# Reshaping a nanobody against a halobacterial aspartyl protease

The surface covered by this nanobody consisted of a strand, the loop leading into it, a neighbouring helix and an acidic spot on another loop. It belonged to an aspartyl protease family protein from Halobacteria, possibly a single domain of it. Every structure and binding outcome here came from computational prediction, not measurement.

The target: MTGSPIVGLVEEVIVGGERATATVLAKCDTGAKRTSIDAALADDLGLGEGADEVRVRSSNGVEERSVYPFDVELRGRTHAVEASVTDRSAMRYDVILGRDVLRSYLVDSSLERAT

The starting nanobody: DVQLVESGGGLVQAGGSLRLSCAASGFTFSDSYMYWGRQAPGKGREWVSGIGPDGTSTAYASSVKGRFTISRDNAKNTLYLQMNNLKPEDTALYYCVKDPEGGKRLRMSEIDDGYWGQGTQVTVSS

This is the structural model for those sequences.
């Protein structure tokens, strides 16, 4: 493996689903295991229509939560992930990239947005 | 008062291109989410594309992805839609749409809650 691409704390991503595709700014969060997406954005993309929803156990094993398979494109690479859907209406970023995506990158916390 | 004036529509052959413009006034354009909507004959209003206030976020309906490009010029208070590789099913009255309360994303299902212009006709012949 040679040099993984470098990303900063905020990166442009392309996310898509059954009905729509969006380009948005996402927070790169190495503390998060799983990528998450705002509920309103997920609805617009068509996530969860048909039999797309998957139930998984929480990281502590106590509860099940719904996740949705979808593709996230970062730096020209497409990642098939199972994203959690959360209400982020009061948050700055509609998408949080977790380690399910970020394990393929070097995260440089000194960069607001790598070019 | 919010005013949205669309232009650039016309008759074009399939595979052709058009660029729509929307001149906006009566509000702070740079604070608003803006959208293009369309309505084909006999059909309901359809969300086509959206763009955030500073232009850093964009979204496209799957039916137009890869063919249409939304953009904005905040210095000119103008919203644009570049339409390439047009198809007969793109035939519709195209509307510029402003969010109802500046700075809040309007869900696809709530597109009718926005402020709509008068529309510009796009007709694509096969």
């Amino acid at each position: 493996m040679t040099g993984s691409p470098i990303v900063g704390l905020v990166e442009e991503v392309i996310v898509g689903g059954e009905r729509a595709t969006a380009t948005v700014l996402a927070k790169c969060d190495t503390g998060a295991k799983r990528t998450s997406i705002d509920a309103a954005l997920a609805d617009d993309l068509g996530l969860g229509e048909g039999a797309d929803e998957v139930r998984v156990r929480s990281s502590n094993g106590v509860e099940e939560r719904s996740v949705y398979p979808f593709d996230v494109e970062l730096r020209g690479r497409t990642h098939a992930v199972e994203a959690s859907v959360t209400d982020r209406s009061a948050m700055r970023y509609d998408v949080i990239l977790g380690r399910d995506v970020l394990r393929s990158y070097l995260v440089d916390s000194s960069l607001e947005r790598a070019t | 008062d919010v005013q949205l004036v669309e232009s650039g529509g016309g008759l074009v052959q399939a595979g052709g291109s058009l660029r729509l413009s929307c001149a906006a006034s009566g509000f702070t354009f740079s604070d608003s989410y803006m959208y293009w909507g369309r309505q084909a004959p006999g059909k309901g209003r359809e969300w086509v594309s959206g763009i955030g206030p500073d232009g850093t976020s964009t979204a496209y309906a799957s039916s137009v992805k890869g063919r249409f490009t939304i953009s904005r010029d905040n210095a000119k208070n103008t919203l644009y839609l570049q339409m390439n590789n047009l198809k007969p099913e793109d035939t519709a009255l195209y509307y510029c749409v402003k969010d109802p309360e500046g700075g809040k994303r309007l869900r696809m299902s709530e597109i009718d809650d926005g402020y709509w212009g008068q529309g510009t006709q796009v007709t694509v012949s096969s």

Residues are numbered sequentially along each chain, not by an antibody scheme. The binder's CDR2 and adjoining framework lay along the target strand, A20 to L25, and reached loop residues E18 and R19. Its CDR3 met the target helix at A40 and D44, and the other loop at D94. Each round tested swaps in the binder against the baseline, the best design up to that point.

## R105L + R107W

The first round, R105L + R107W, produced a large predicted loss. Binder R105 had formed a salt bridge with target D94, and binder R107 had rested against target A40. With both replaced, no reliable pose emerged. Removing positive charge beside an acidic surface was a plausible cause, though the swaps could not be separated.

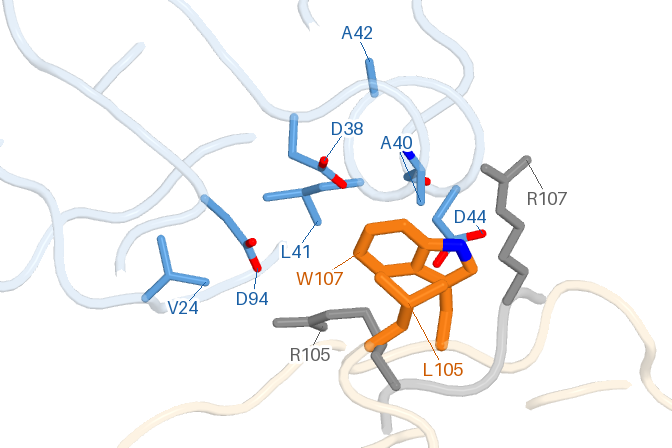
R105L + R107W laid onto the earlier pose near target A40, D44 and D94, with old side chains gray, new ones orange and target residues blue. In every panel, a dashed line is a polar contact in that particular model; a bond that most other predictions lack is treated as absent in the text.

## M108P + E110D

M108P + E110D came out far behind in the prediction. Proline still lay against target D44 but lost the backbone hydrogen bond that M108 had made to it, as expected of a residue with no amide hydrogen. Position 110 had no lasting contact either way. That made proline the likelier cause, and new contacts from binder R105 did not compensate.

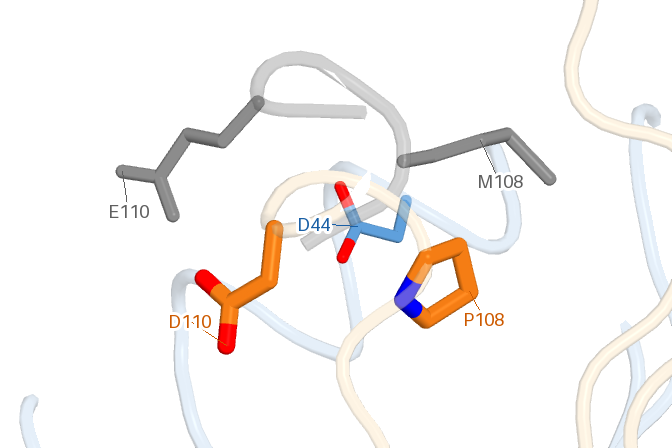
M108P + E110D with target D44, the old binder laid onto the new pose.

## T58K + R105Y

Predicted affinity fell sharply with T58K + R105Y. Binder T58 had shared a backbone hydrogen bond with target T23, while R105 had paired with target D94. The variant found no dependable placement, and either swap could have been responsible.

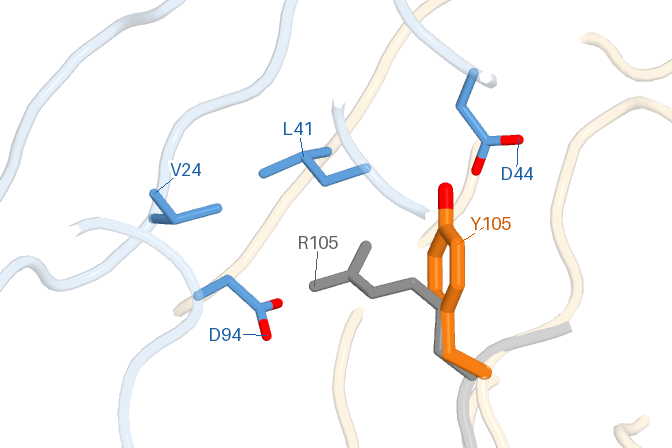
R105Y laid onto the earlier pose, with target V24, L41, D44 and D94.

## A59D

On its own, A59D brought a large predicted loss. The binder's small alanine had sat against target A22, and with aspartate the pose became uncertain. A carboxylate was probably hard to fit into this close, nonpolar contact, especially with target D44 nearby.

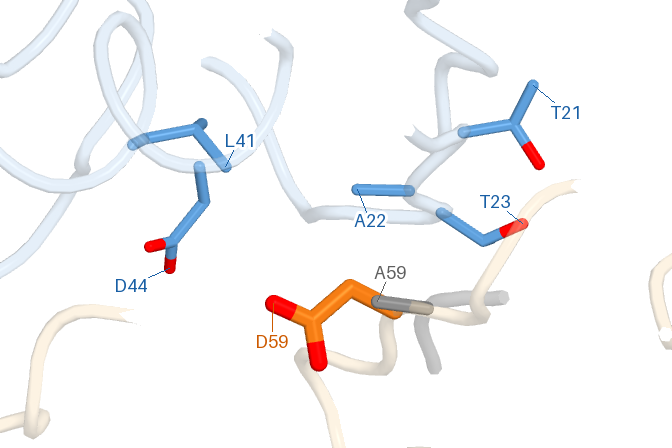
A59D with target A22, L41 and D44.

## S57A + G103K

S57A + G103K came out ahead in the prediction. Binder S57 had leaned on target V24, whereas alanine only grazed T23, and binder T56 lost its packing on target L25. Position 103 made no stable contact before or after. Binder R105, however, added hydrogen bonds to the backbone of target R88 and M91 and settled against D94.

Similar R105 contacts had appeared with M108P + E110D, so they were an incomplete explanation. Neither swap could take sole credit, and both entered the baseline.

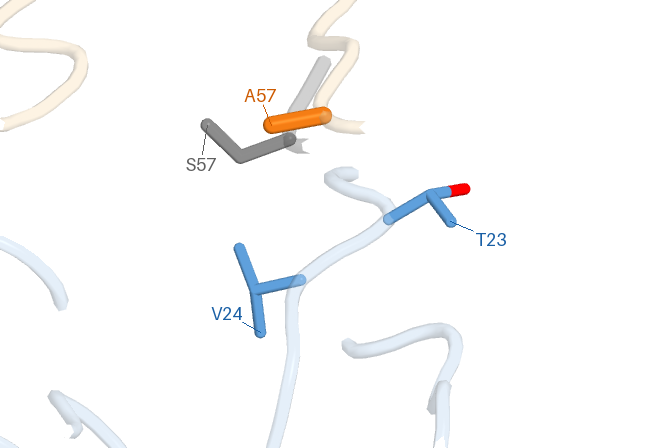
S57A beside target T23 and V24.

## T56L + A59E

With T56L + A59E, predicted affinity dropped steeply. Binder T56 had only brushed target E12 and T23, and leucine reached L25. Glutamate kept alanine's contact with target A22 but also pressed against D44, bringing negative charges together. The pose shifted, and binder R105 lost its bonds to target R88 and M91. Given A59D, repulsion at position 59 seemed the likelier cause, although leucine was not tested alone.

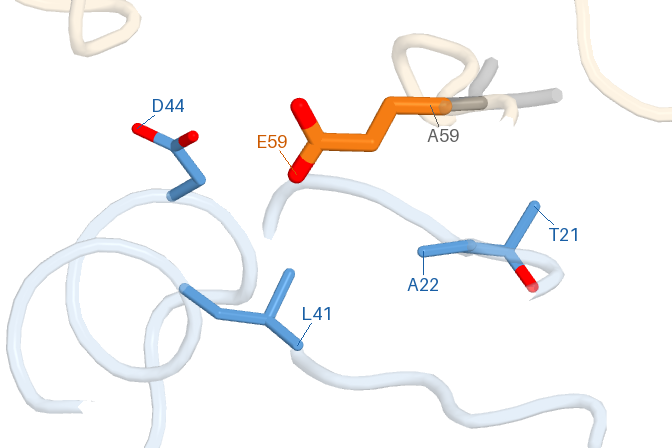
A59E with target A22, L41 and D44.

## R105M

R105M gave a predicted loss. The binder's arginine had made a salt bridge with target D94 and hydrogen bonds to the backbone of R88, S89 and M91. Methionine kept only the packing against D94. A long side chain was apparently insufficient without the charged, hydrogen-bonding tip.

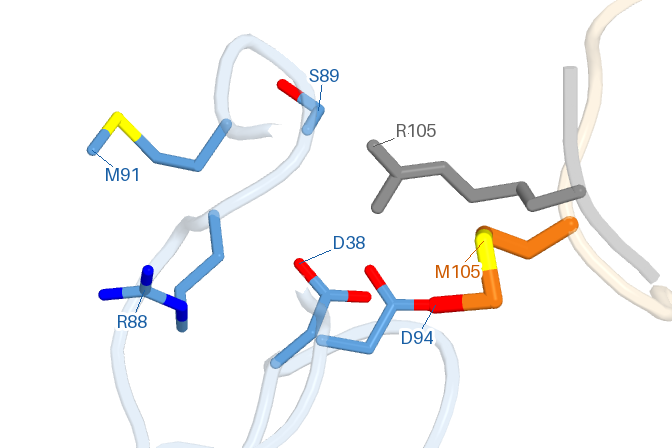
R105M with target R88, S89, M91 and D94.

## T58L

The single swap T58L fell far behind in the prediction and left no trustworthy pose. Binder T58 had bonded to target T23 through its backbone, which leucine could in principle also do, so the contact alone did not explain the result. Threonine is compact and favors extended strands, and it may have supported this pairing better than leucine or the earlier lysine.

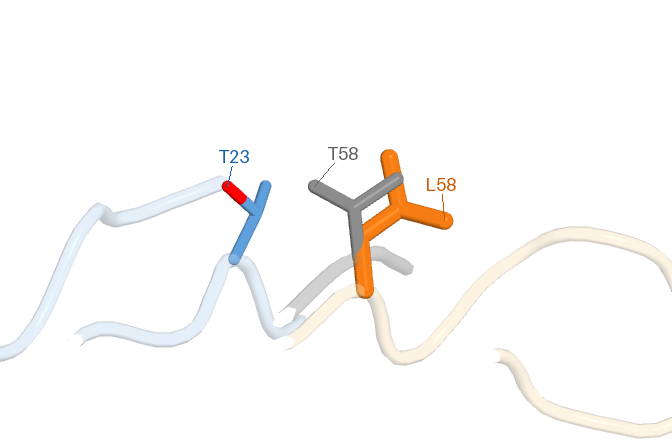
T58L beside target T23.

## A57Q

A57Q left predicted affinity essentially unchanged. Like the binder's alanine, glutamine made only glancing contact with target T23. The longer, polar side chain found no new partner, and the baseline kept alanine.

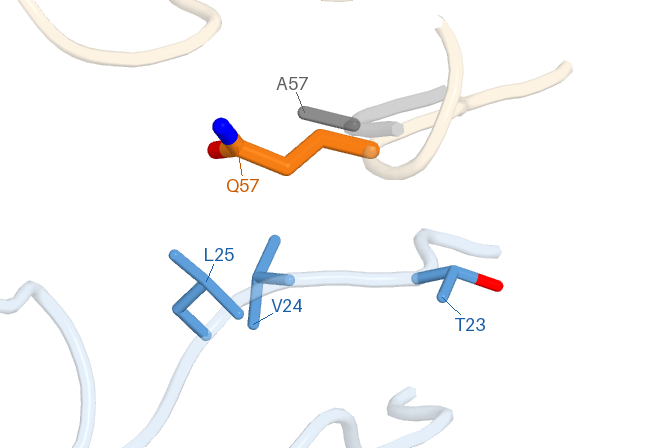
A57Q with target T23, V24 and L25.

## A57F

A57F delivered a large predicted gain. Where the binder's alanine had skimmed target T23, phenylalanine packed against V24. Binder T56 returned to target L25, and binder R107 gained a salt bridge with target D43 and packing against D44. These apparently outweighed the loss of binder W47's contact with target A20 and R105's bonds to target R88 and M91.

The starting serine had also touched V24, but a broad aromatic ring probably covered that nonpolar surface more fully. F57 joined K103 in the baseline.

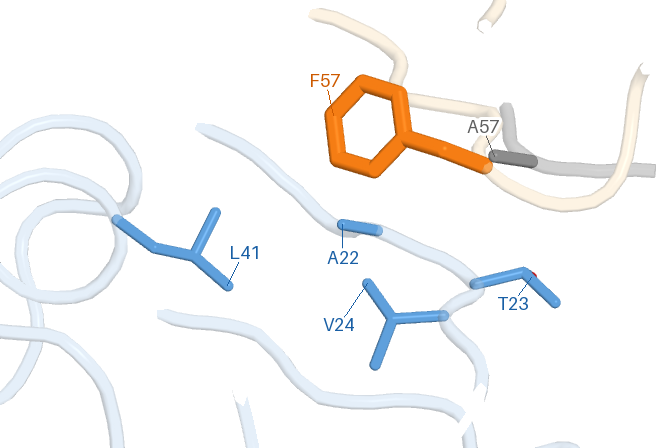
A57F with target A22, T23, V24 and L41.

## K104T

The prediction was about level for K104T. Neither lysine nor threonine held a consistent contact with the target, which suggested that this CDR3 side chain contributed little in this pose. The swap was not carried forward.

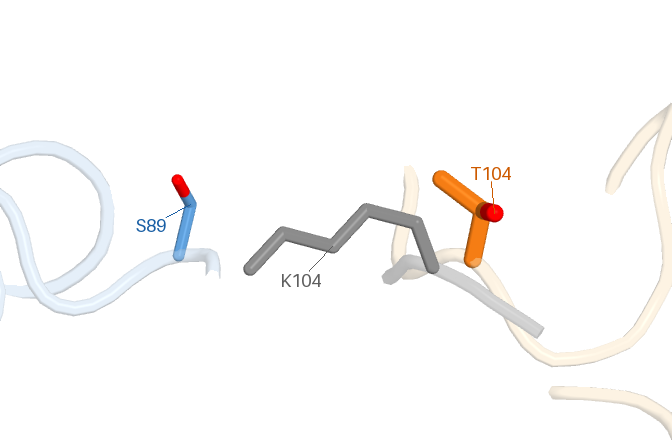
K104T near target S89.

## T56I

T56I made no appreciable difference to predicted affinity. Isoleucine preserved the binder's packing on target L25 and also reached E12. A nonpolar contact with a charged residue may have offered little, and threonine stayed.

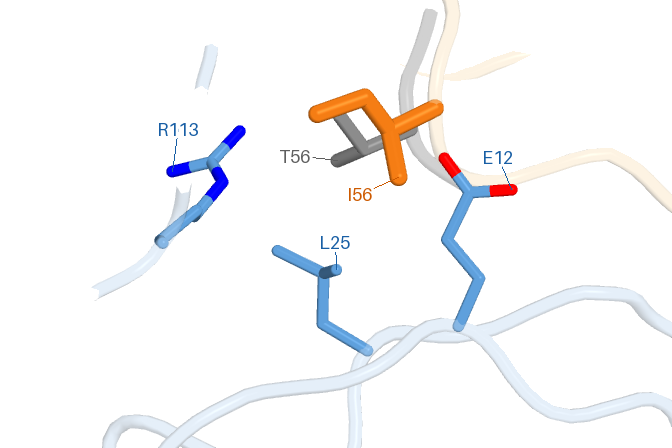
T56I with target E12, L25 and R113.

## R105H + R107H

Predicted affinity decreased with R105H + R107H. Binder R105 had paired with target D94, while R107 had lain against A40 and D44 and formed salt bridges with D43 and D44. The histidines merely brushed the target helix, H105 at A40 and D44, and H107 at D44. Shorter and mostly uncharged at neutral pH, histidine probably lacked both the reach and the charge, though each position's share remained unknown.

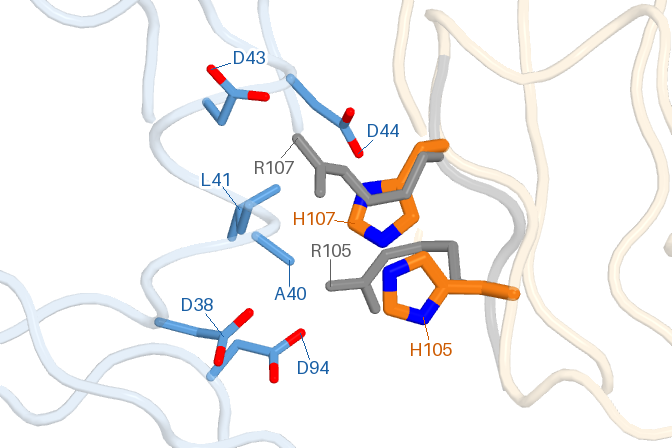
R105H + R107H with target A40, D43, D44 and D94.

## F57R

A large predicted loss followed F57R. The ring's packing on target V24 gave way to faint contacts with T23 and V24. Binder R107 also lost its packing on the target helix and its salt bridge with D43, although binder W47 regained target A20. Together with A57Q, this suggested that position 57 benefited from nonpolar or aromatic surface more than from length.

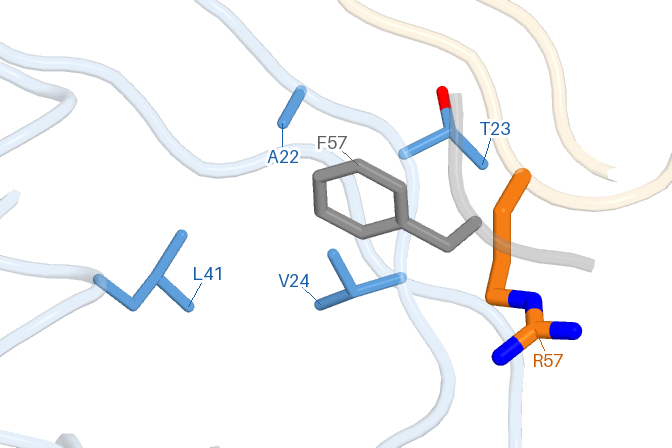
F57R with target A22, T23, V24 and L41.

## M108H

M108H came out behind in the prediction. The binder's methionine had nestled against target A20 and D44. Histidine kept the backbone hydrogen bond to D44 but instead touched and hydrogen-bonded to target R19. Binder S62 lost its packing on R19, and binder R107 lost its salt bridges to target D43 and D44. New bonds from binder K104 to target M91 and D94 did not make up the difference. Methionine's flexible, nonpolar chain seemed the better fit.

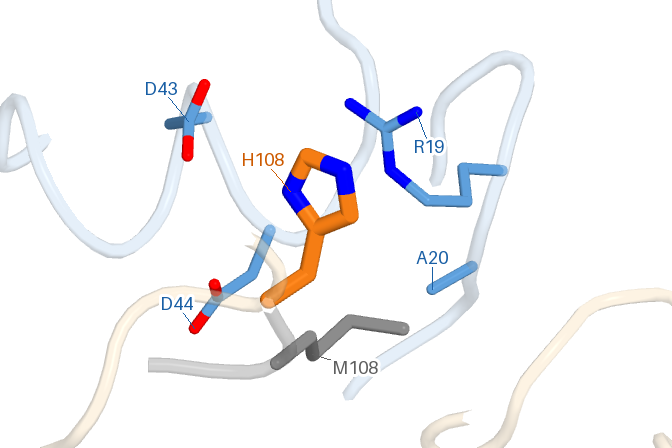
M108H with target R19, A20, D43 and D44.

## F29V

With F29V, predicted affinity held roughly steady. This CDR1 position had no persistent target contact with either residue, so shrinking it had little to disturb at the interface. The baseline retained phenylalanine.

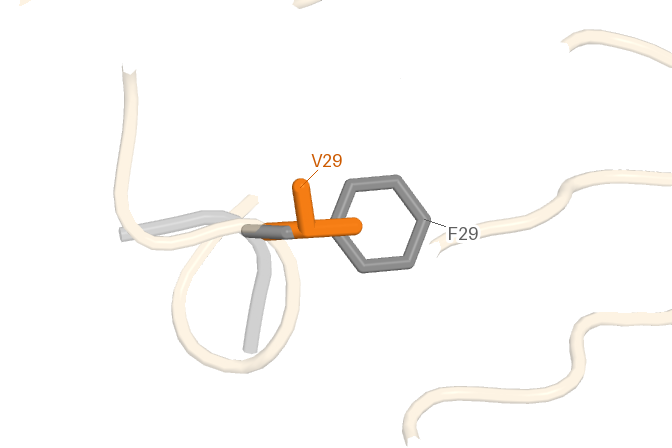
F29V, with no target residue close enough to be drawn.

## M108K

M108K ended up well behind in the prediction, a large loss. Lysine preserved the backbone bond to target D44 but gave up methionine's packing on A20 and D44, and put a positive charge near target R19. Binder R107 lost its hold on D44, while binder K104 gained a salt bridge with target D94. Repulsion on top of lost packing could explain why lysine fared worse than histidine.

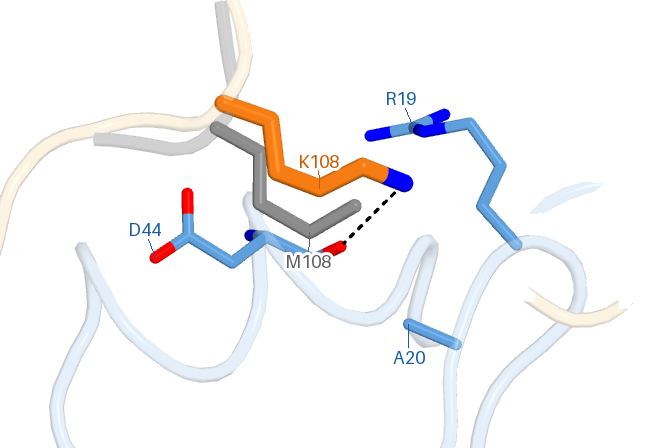
M108K with target R19, A20 and D44.

## What this target wants from a binder

The best design overall carried S57F + G103K. It came out far ahead of the starting nanobody in the prediction, with a confidently modelled interface.

Its sequence: DVQLVESGGGLVQAGGSLRLSCAASGFTFSDSYMYWGRQAPGKGREWVSGIGPDGTFTAYASSVKGRFTISRDNAKNTLYLQMNNLKPEDTALYYCVKDPEGKKRLRMSEIDDGYWGQGTQVTVSS

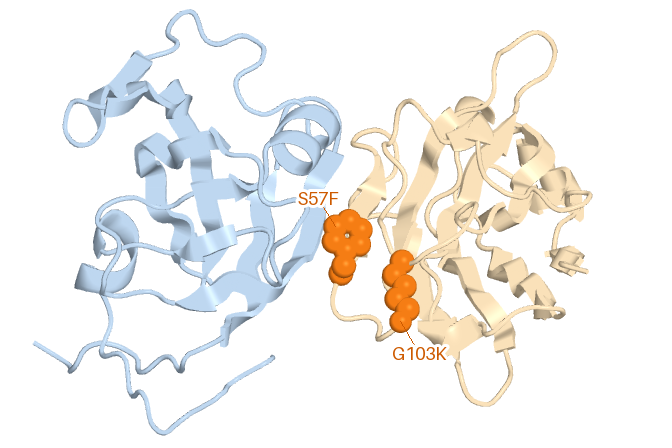
The whole final complex, with the target pale blue, the binder pale orange and the side chains that differ from the start as orange spheres.

Along the target strand, the predictions favored phenylalanine at binder position 57 against V24, threonine at 58 beside T23, and a small, uncharged alanine at 59 against A22. Position 56 accepted threonine or isoleucine against target L25. Binder Y60 and K65 met target T21, and binder S62 bonded to the backbone of target E18 to A20, but these framework positions were never varied.

In CDR3, the predictions favored arginine at 105 for target D94 and methionine at 108, packed against target A20 and D44 with its backbone free to hydrogen-bond. Arginine at 107 suited the acidic D43 and D44, although it was only ever swapped together with 105. K103 was carried along without its contribution being isolated, and the swaps at 29 and 104 mattered little.

The predictions argued against arginine at 57, longer side chains at 58, acids at 59, removing the charge at 105, and histidine, lysine or probably proline at 108. Positive charge was favored where it met the target's aspartates, and disfavored beside its V24 or R19.